# Antibody Fv designs against a Micrococcus LytR/CpsA/Psr regulator C-terminal domain-containing protein

Target sequence: MRGTHVTVYNATRSQGLAASYAQRLTSAGYTSVDAKNWSGYGIQSSTVLYNGSANKAAAEAVGKELGFPVMQTPNLQVNGVAVVVTG

Starting Fv, numbered sequentially along each chain: VH: QVQLVQSGAEVKKPGASVKVSCKASGYDFTENFYHWVRQAPGQGLEWIGKIYPKSGTTHFNQKFEDRATLTVDRSTSTVYMELSSLRSEDTAVYYCAKTAFFGPDYWGQGTTVTVSS VL: DIQMTQSPSSLSASVGDRVTITCRTSGNIDNLLAWYQQKPGKAPKLLIYNANRLADAVPSRFSGSGSGTDYTLTISSLQPEDFATYYCQHEDEYYATFGGGTKVEIK

Computed backbone of the complex, before any changes:
Amino acid sequence: MRGTHVTVYNATRSQGLAASYAQRLTSAGYTSVDAKNWSGYGIQSSTVLYNGSANKAAAEAVGKELGFPVMQTPNLQVNGVAVVVTG
Amino acid sequence: QVQLVQSGAEVKKPGASVKVSCKASGYDFTENFYHWVRQAPGQGLEWIGKIYPKSGTTHFNQKFEDRATLTVDRSTSTVYMELSSLRSEDTAVYYCAKTAFFGPDYWGQGTTVTVSS
Amino acid sequence: DIQMTQSPSSLSASVGDRVTITCRTSGNIDNLLAWYQQKPGKAPKLLIYNANRLADAVPSRFSGSGSGTDYTLTISSLQPEDFATYYCQHEDEYYATFGGGTKVEIK
Repeated sequence: MRGTHVTVYNATRSQGLAASYAQRLTSAGYTSVDAKNWSGYGIQSSTVLYNGSANKAAAEAVGKELGFPVMQTPNLQVNGVAVVVTG
Repeated sequence: QVQLVQSGAEVKKPGASVKVSCKASGYDFTENFYHWVRQAPGQGLEWIGKIYPKSGTTHFNQKFEDRATLTVDRSTSTVYMELSSLRSEDTAVYYCAKTAFFGPDYWGQGTTVTVSS
Repeated sequence: DIQMTQSPSSLSASVGDRVTITCRTSGNIDNLLAWYQQKPGKAPKLLIYNANRLADAVPSRFSGSGSGTDYTLTISSLQPEDFATYYCQHEDEYYATFGGGTKVEIK
């Protein structure tokens, strides 16, 4: 069941990168996916982010779907899981 | 370019209040937490609190909860920290810092606040 | 609230030395730990986040390790620019705290 909300952040200057990943997740069955621009500290590689133990399994599933590592951050303010893409 | 520029040094008497500003530029102000951290002379770093400008949500170190106020002005991309009922032990450098990841990653230059009679 | 005990409070070392600094926490923080470097008169600079991830543009001689309640910052070969004070930091949704600091001095 892929009902967890996922927000995809574009950490590049390439237009449409976050939307492209959002479409991949939608095609994989995720029913609630947003795309936004990233303004955080520069990270070196694409990463799945979550906050709290309740979101860990969902984050790992998204990480497996996209091939990205998963990390916890206490500063995540979106519902569900975030993905930051660098390419 | 990410920048956090703080207001200038302050000298205050015991019992007064101080309000320090921290102006952000080079990124989306509302998508980040802002922290305030102080450092007394010769001492370590002490966390005061944080604010999320988009919602106005604040969290404080219990030590400062009764005296510290954090606010934002979204139109100027500025965070403020006000500390009331000042004592000599409040003499410190006060830093603002932002994060959208794993804690404070960009820091302001610091604001020296001196509390003396 | 999590308490952070950093050790040692100071150490003296020579250029080229391997330096280790530890941070012990009062409860499991599940790798929500960062390391900062601070030089006199300057704001802290992020070195390590999530216990073992190197921040952008930080030299590879810096590394972080540990889990649960025990965390370590290692400088594999100390350089002249590494003489500074180092802080561990933990944060959750509601609170943040810093360790007491470790001053690394030239021998």

All structures and effects described here are model predictions, unverified by experiment.

## 1. CDR-H1 and CDR-H2

VH Thr30→His + VH Tyr52→Asp is predicted to tighten the hold on the target greatly. Asp52 hydrogen-bonds to target Gln77 where tyrosine only packed, a pairing that suits an amide side chain. The backbone of position 30, previously without steady contact, also bonds to Gln77. VH Val2, Tyr27 and Asp28 gain contacts along the target's Ser39–Tyr41 loop, while VL Glu93 loses its bond to target Asn51. Both mutations enter the template, the best design so far, with their separate contributions unresolved.

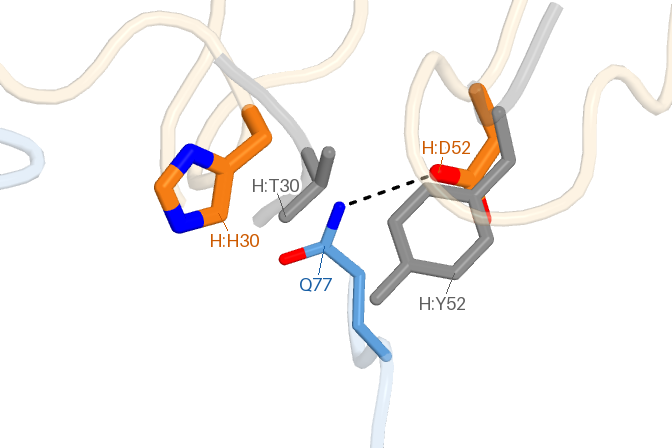
VH Tyr52→Asp and Thr30→His beside target Gln77, with old side chains gray, new ones orange and target residues blue. These views use one predicted model apiece and draw its polar contacts as dashes; the description keeps to bonds found in a majority of the models.

## 2. CDR-H1 and CDR-L2

The VH Asp28→Thr + VL Arg53→Tyr candidate is predicted to bind less well. Thr28 still hydrogen-bonds to target Ser39, but the backbone-to-backbone pairing made by Asp28 is gone, which may contribute. Tyr53 lies against target Met71, as arginine did. The template stands.

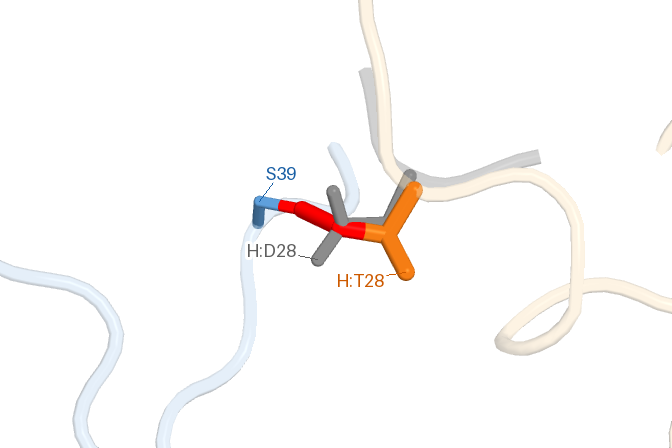
VH Asp28→Thr beside target Ser39.

## 3. CDR-L1 and CDR-L2

The modelled outcome of VL Asp30→Leu + VL Asn50→Met is a large loss of engagement. In the template, Asp30 hydrogen-bonds to target Gln72 and Asn50 to its backbone. Hydrophobic side chains are poor substitutes in these roles, which may explain why the candidate cannot be placed reliably on the target. Neither mutation is kept.

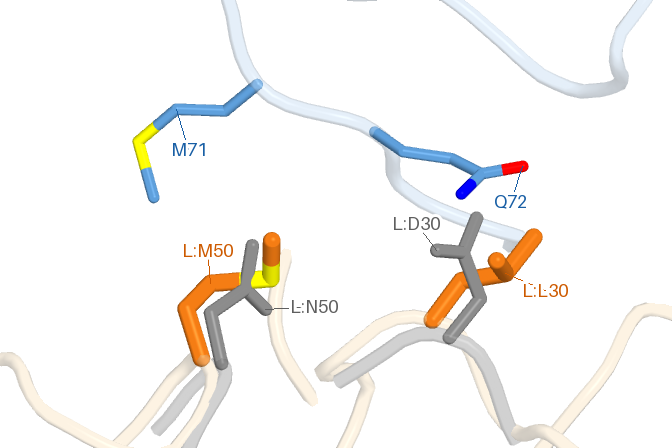
VL Asn50→Met and Asp30→Leu, laid onto the template's pose near target Met71 and Gln72.

## 4. CDR-H1, CDR-H3 and CDR-L3

The predicted effect of VH Asp28→Tyr + VH Gly103→Asn + VL Glu93→Tyr, judged against the template, is a large reduction in binding. Asp28 had paired with the target Ser39 backbone, while Gly103 only grazed target Asn75, and Glu93 target Asn51 and Pro74. Every replacement is larger, so crowding is plausible, but the model finds no dependable arrangement to inspect. The candidate is dropped.

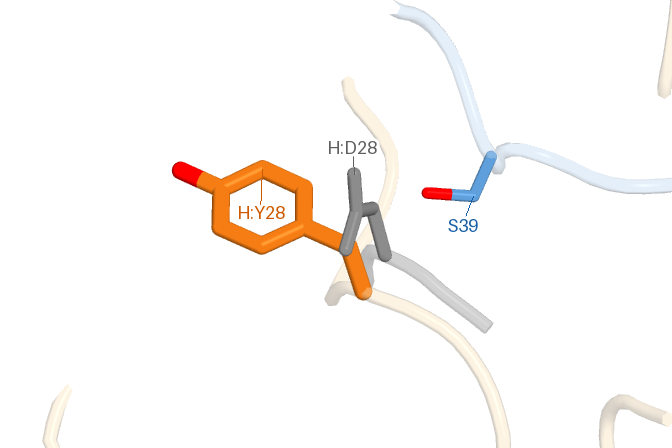
VH Asp28→Tyr, laid onto the template's pose near target Ser39.

## 5. CDR-H1 and CDR-H3

Following VH His30→Thr + VH Ala100→Asn + VH Gly103→Ala, the complex shows impaired predicted binding. Thr30 keeps the backbone bond to target Gln77, so that bond does not require histidine. Ala103, like glycine, only brushes target Asn75. The larger, polar Asn100 gives up alanine's packing against target Trp38, and VH Tyr27 and Asp28 release target Gly40 and Ser39. These losses apparently outweigh new bonds from VH Glu31 to Ser39 and VH Asn32 to Gln77. The template is unchanged.

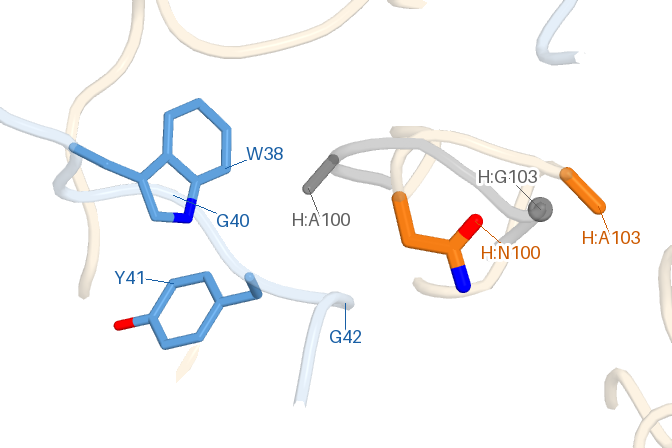
VH Ala100→Asn and Gly103→Ala with target Trp38, Gly40, Tyr41 and Gly42.

## 6. CDR-L1

VL Asp30→Gly is computed to be strongly unfavorable for binding. Glycine removes the carboxylate that bonds to target Gln72 and may make the loop more flexible, and no reliable binding mode emerges. This single mutation suggests that losing Asp30 could suffice to explain candidate 3. Aspartate stays.

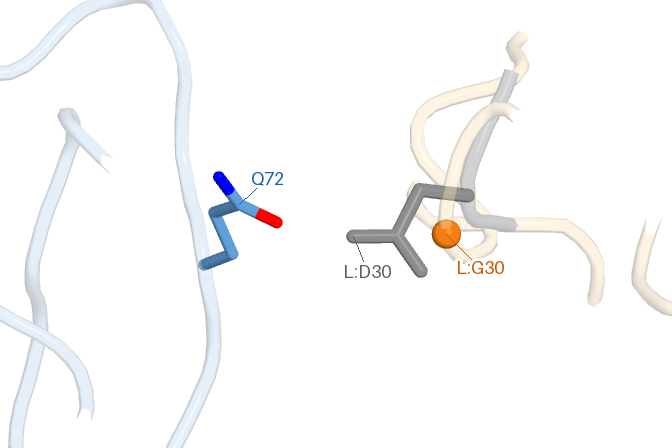
VL Asp30→Gly beside target Gln72.

## 7. CDR-L2

With VL Arg53→Tyr alone, the predicted hold is much looser. Either side chain rests on target Met71, so the local contact does not explain the result. Farther away, VH Tyr27 and Asp28 lose target Gly40 and Ser39. VH Glu31 gains a salt bridge to target Lys36, VH Asn32 a bond to target Gln77, and VH Phe101 contact with target Tyr9, apparently without compensating. The template keeps arginine.

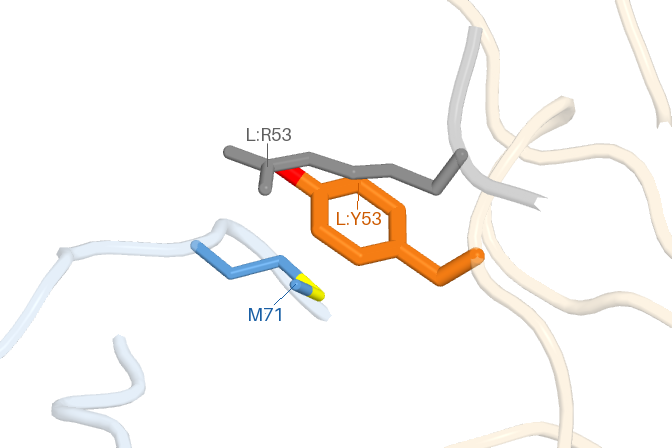
VL Arg53→Tyr beside target Met71.

## 8. CDR-H1, CDR-H2 and CDR-H3

The VH Phe33→Gln + VH Asp52→Tyr + VH Phe101→His candidate is expected to bind far less well. In the template, Phe101 sits among target Trp38, Ile43, Leu49, Thr73, Leu76 and Val84, a largely hydrophobic pocket likely to disfavor polar histidine. The other mutations remove the ring lying against target Asn75 and Gln77 and the aspartate bonded to Gln77. The candidate has no convincing placement, and any of the three could be responsible. None is retained.

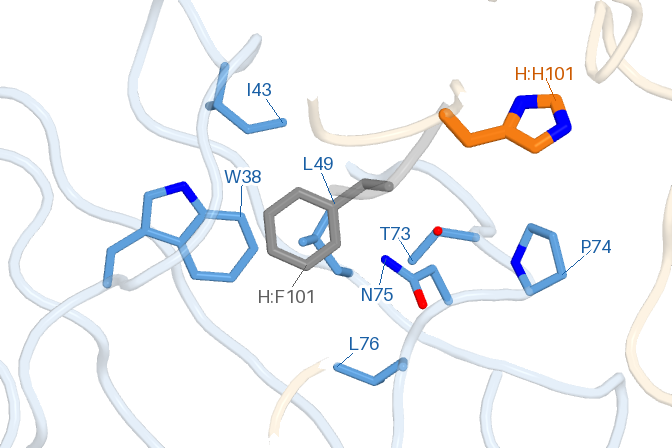
VH Phe101→His with target Trp38, Ile43, Leu49 and Thr73–Leu76.

## 9. CDR-H1, CDR-H3 and CDR-L1

For VH Tyr27→Trp + VH Tyr106→Ser + VL Asp30→Leu, the predicted outcome is a large loss of engagement. Trp27 contacts target Asn37 instead of Gly40, the small Ser106 loses tyrosine's packing with target Tyr41, and Leu30 cannot bond to target Gln72. VH Val2, Asp28 and Glu31 also lose contacts along the target's Trp38–Tyr41 stretch. The Glu31 salt bridge to target Lys36 reappears, as does VH Phe101 contact with target Tyr9, but the candidate is set aside.

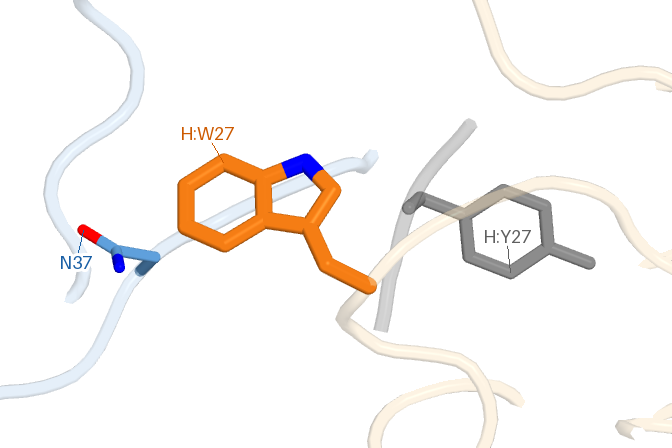
VH Tyr27→Trp near target Asn37, with the template laid onto the new pose.

## 10. CDR-H1, CDR-H2 and CDR-L2

The computed effect of VH Asp28→Thr + VH Thr58→Lys + VL Arg53→Tyr on binding is an improvement over the template. Thr28 preserves the backbone pairing with target Ser39, Tyr53 stays against target Met71, and VH Glu31 gains bonds to the backbone of target Ser39 and Gly40. Only Lys58 distinguishes this design from candidate 2, so it makes the difference in this background. Neither threonine nor lysine there contacts the target steadily, and the mechanism is unclear. All three mutations are carried forward.

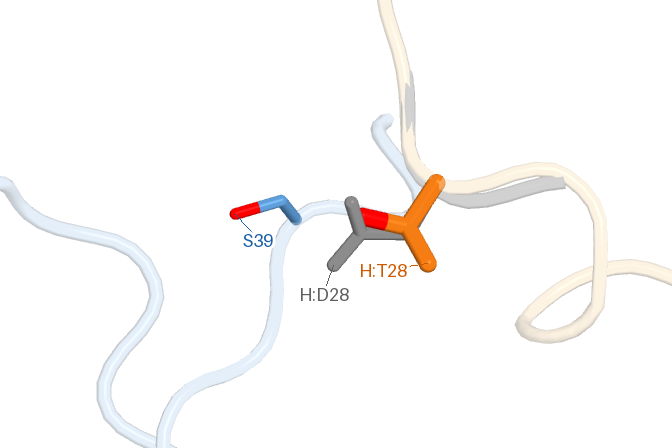
VH Asp28→Thr beside target Ser39.

## 11. CDR-H1 and CDR-H2

After VH Gly26→Arg + VH Asn32→His + VH Lys54→Leu, modelled binding is severely impaired. Arg26 loses glycine's marginal contact with target Tyr41, and His32 lacks asparagine's bond to the target Gly40 backbone. VH Tyr27 and Thr28 also release that loop. Leu54 removes a positive charge near target Lys36 but gives up most of lysine's contact with target Gln77. Any relief of repulsion seems to be outweighed, and the template stands.

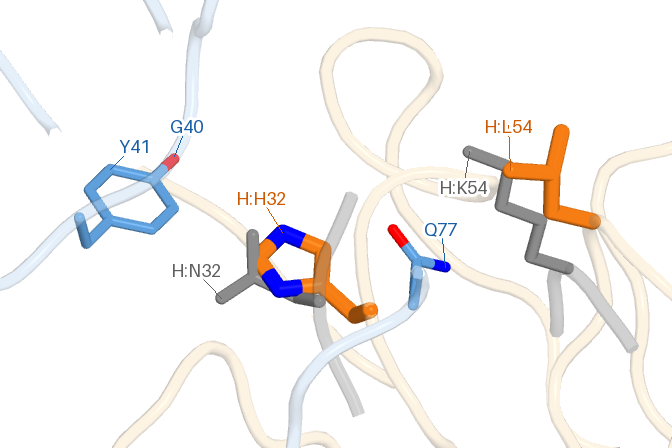
VH Asn32→His and Lys54→Leu with target Gly40, Tyr41 and Gln77.

## 12. CDR-H1 and CDR-H2

VH Thr28→Asp + VH Glu31→Gly + VH Lys54→Glu is predicted to be highly unfavorable for binding. Glu54 could in principle attract target Lys36, and aspartate at 28 paired with target Ser39 in the previous template. Gly31, however, removes a side chain that lies on target Trp38 and bonds to the Ser39 and Gly40 backbone. That loss is a plausible cause, though it is not isolated and the model cannot position the candidate with confidence. Nothing is adopted.

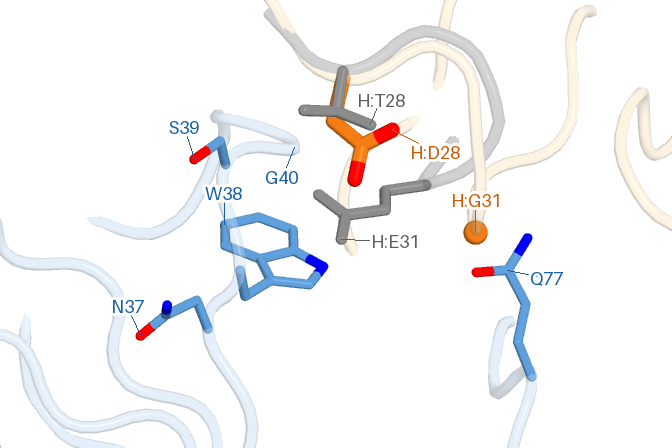
VH Glu31→Gly and Thr28→Asp, laid onto the template's pose near target Asn37–Gly40 and Gln77.

## 13. CDR-H1 and CDR-H3

VH Glu31→Asp + VH Phe33→Asn + VH Ala100→Pro greatly loosens the predicted hold. The shorter Asp31 trades contacts with target Trp38, Ser39 and Gly40 for a salt bridge to target Lys36. Asn33 bonds to target Asn75 and still meets Gln77, while Pro100 loses alanine's packing against target Trp38 and Gly42. VH Thr28 and Asn32 lose their bonds to the same loop, which scattered new contacts do not appear to offset. The candidate is discarded.

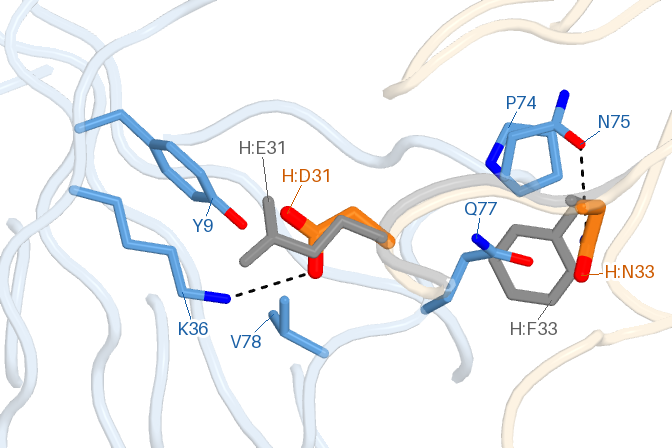
VH Glu31→Asp and Phe33→Asn near target Lys36, Asn75 and Gln77, with the template laid onto the new pose.

## 14. CDR-L3

The VL Tyr95→Pro candidate is predicted to bind better. Neither residue makes steady contact with the target, so the effect is presumably indirect, perhaps through proline restraining the loop. Elsewhere, VH Lys50 gains a hydrogen bond to target Asn75, VL Asp30 bonds to target Gln72, and VH Phe101 reaches target Tyr9. Pro95 joins the template.

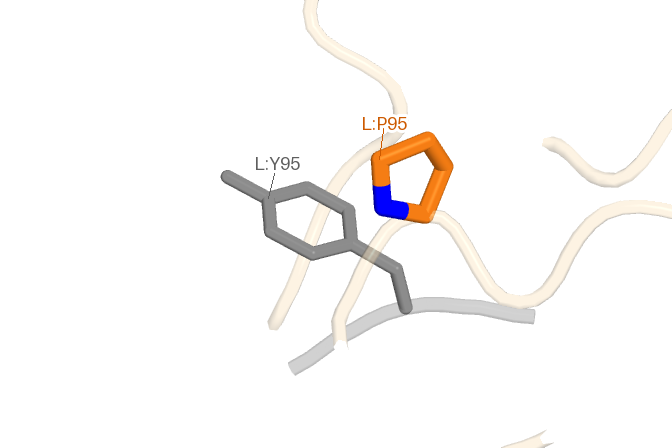
VL Tyr95→Pro, with no target residue close enough to be drawn.

## 15. CDR-H3 and CDR-L3

The expected outcome of VH Thr99→Leu + VH Phe102→Tyr + VL Glu91→Met is a large loss of engagement. Thr99 had rested against target Asn75, Phe102 against target Leu49, Met71 and Thr73, and Glu91 had covered target Pro74 while bonding to Asn75. Less polar partners for Asn75 and a hydroxyl on a mostly nonpolar patch are both possible costs, but no trustworthy complex is obtained to distinguish them. The template is retained.

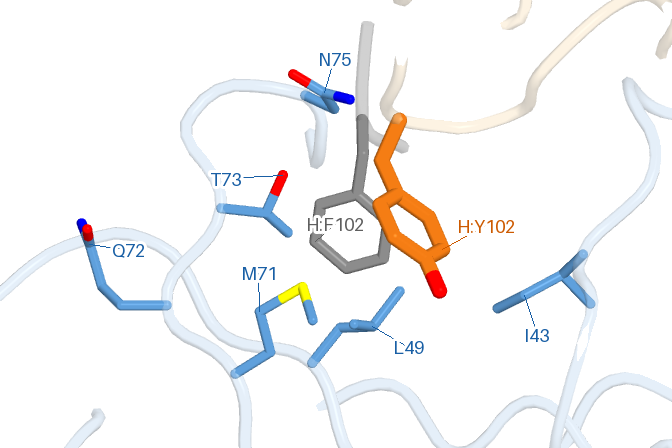
VH Phe102→Tyr with target Ile43, Leu49, Met71, Gln72, Thr73 and Asn75.

## 16. CDR-H3

Relative to the template, the predicted effect of VH Phe101→Leu + VH Tyr106→Asp is a large reduction in binding. Leu101 keeps target Trp38, Ile43 and Leu49 but loses Tyr9, Leu76, Val84 and the backbone bond to Asn75, suggesting that it underfills the pocket. Asp106 no longer contacts target Tyr41, and VH Val2, Tyr27 and Thr28 also release that loop. VH Lys50 gains a bond to the target Pro74 backbone, but neither mutation is kept.

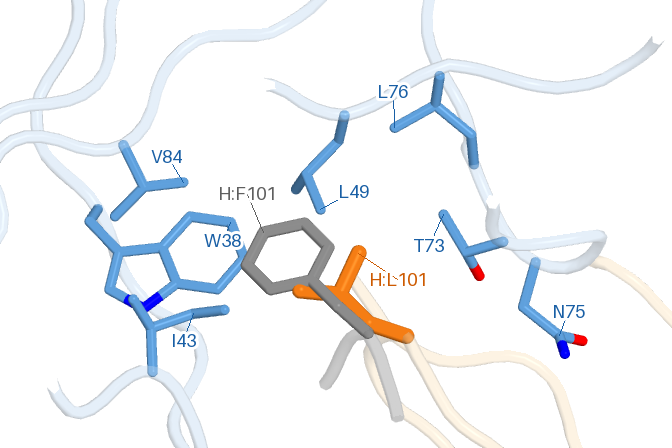
VH Phe101→Leu with target Trp38, Ile43, Leu49, Thr73, Asn75, Leu76 and Val84.

## Final design and the target's preferences

Candidate 14 is the best overall, with a confidently modelled interface and far better predicted binding than the start. It carries VH Asp28→Thr + Thr30→His + Tyr52→Asp + Thr58→Lys and VL Arg53→Tyr + Tyr95→Pro.

Final Fv: VH: QVQLVQSGAEVKKPGASVKVSCKASGYTFHENFYHWVRQAPGQGLEWIGKIDPKSGTKHFNQKFEDRATLTVDRSTSTVYMELSSLRSEDTAVYYCAKTAFFGPDYWGQGTTVTVSS VL: DIQMTQSPSSLSASVGDRVTITCRTSGNIDNLLAWYQQKPGKAPKLLIYNANYLADAVPSRFSGSGSGTDYTLTISSLQPEDFATYYCQHEDEYPATFGGGTKVEIK

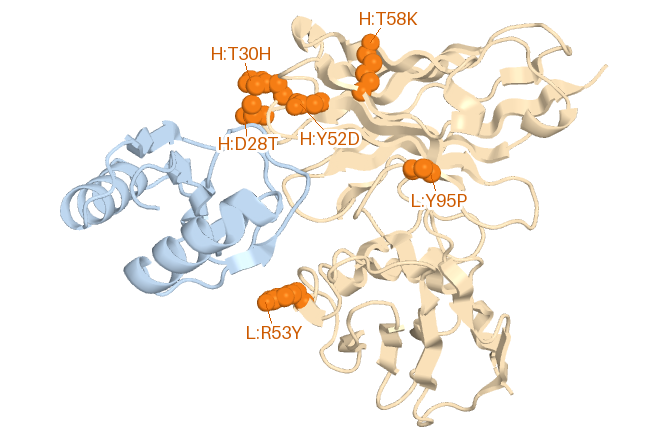
The final complex, with the target pale blue, the binder pale orange and side chains that differ from the start as orange spheres.

The predictions favor a large nonpolar ring at VH 101 in the target's Trp38/Ile43/Leu49 pocket, with VH Phe102 beside it on Met71. Along the target's Trp38–Tyr41 loop, they favor small VH Ala100, aromatic VH Tyr27 and Tyr106, and backbone hydrogen bonds involving VH Thr28, Glu31 and Asn32. The target's amides take polar partners: VL Asp30 and Asn50 at Gln72, VH Lys50 and VL Glu91 at Asn75, and VH Asp52 at Gln77, supported by the ring of VH Phe33. Away from the contact surface, VH Lys58 and VL Pro95 are favored in the backgrounds tried.

The predictions disfavor removing VL Asp30, introducing VL Tyr53 alone, and trading the Ser39–Gly40 contacts for a salt bridge to target Lys36. Candidates that shrink VH Phe101 or Tyr106, or enlarge VH Ala100, also fare poorly, although these preferences, like most above, are inferred from combined mutations.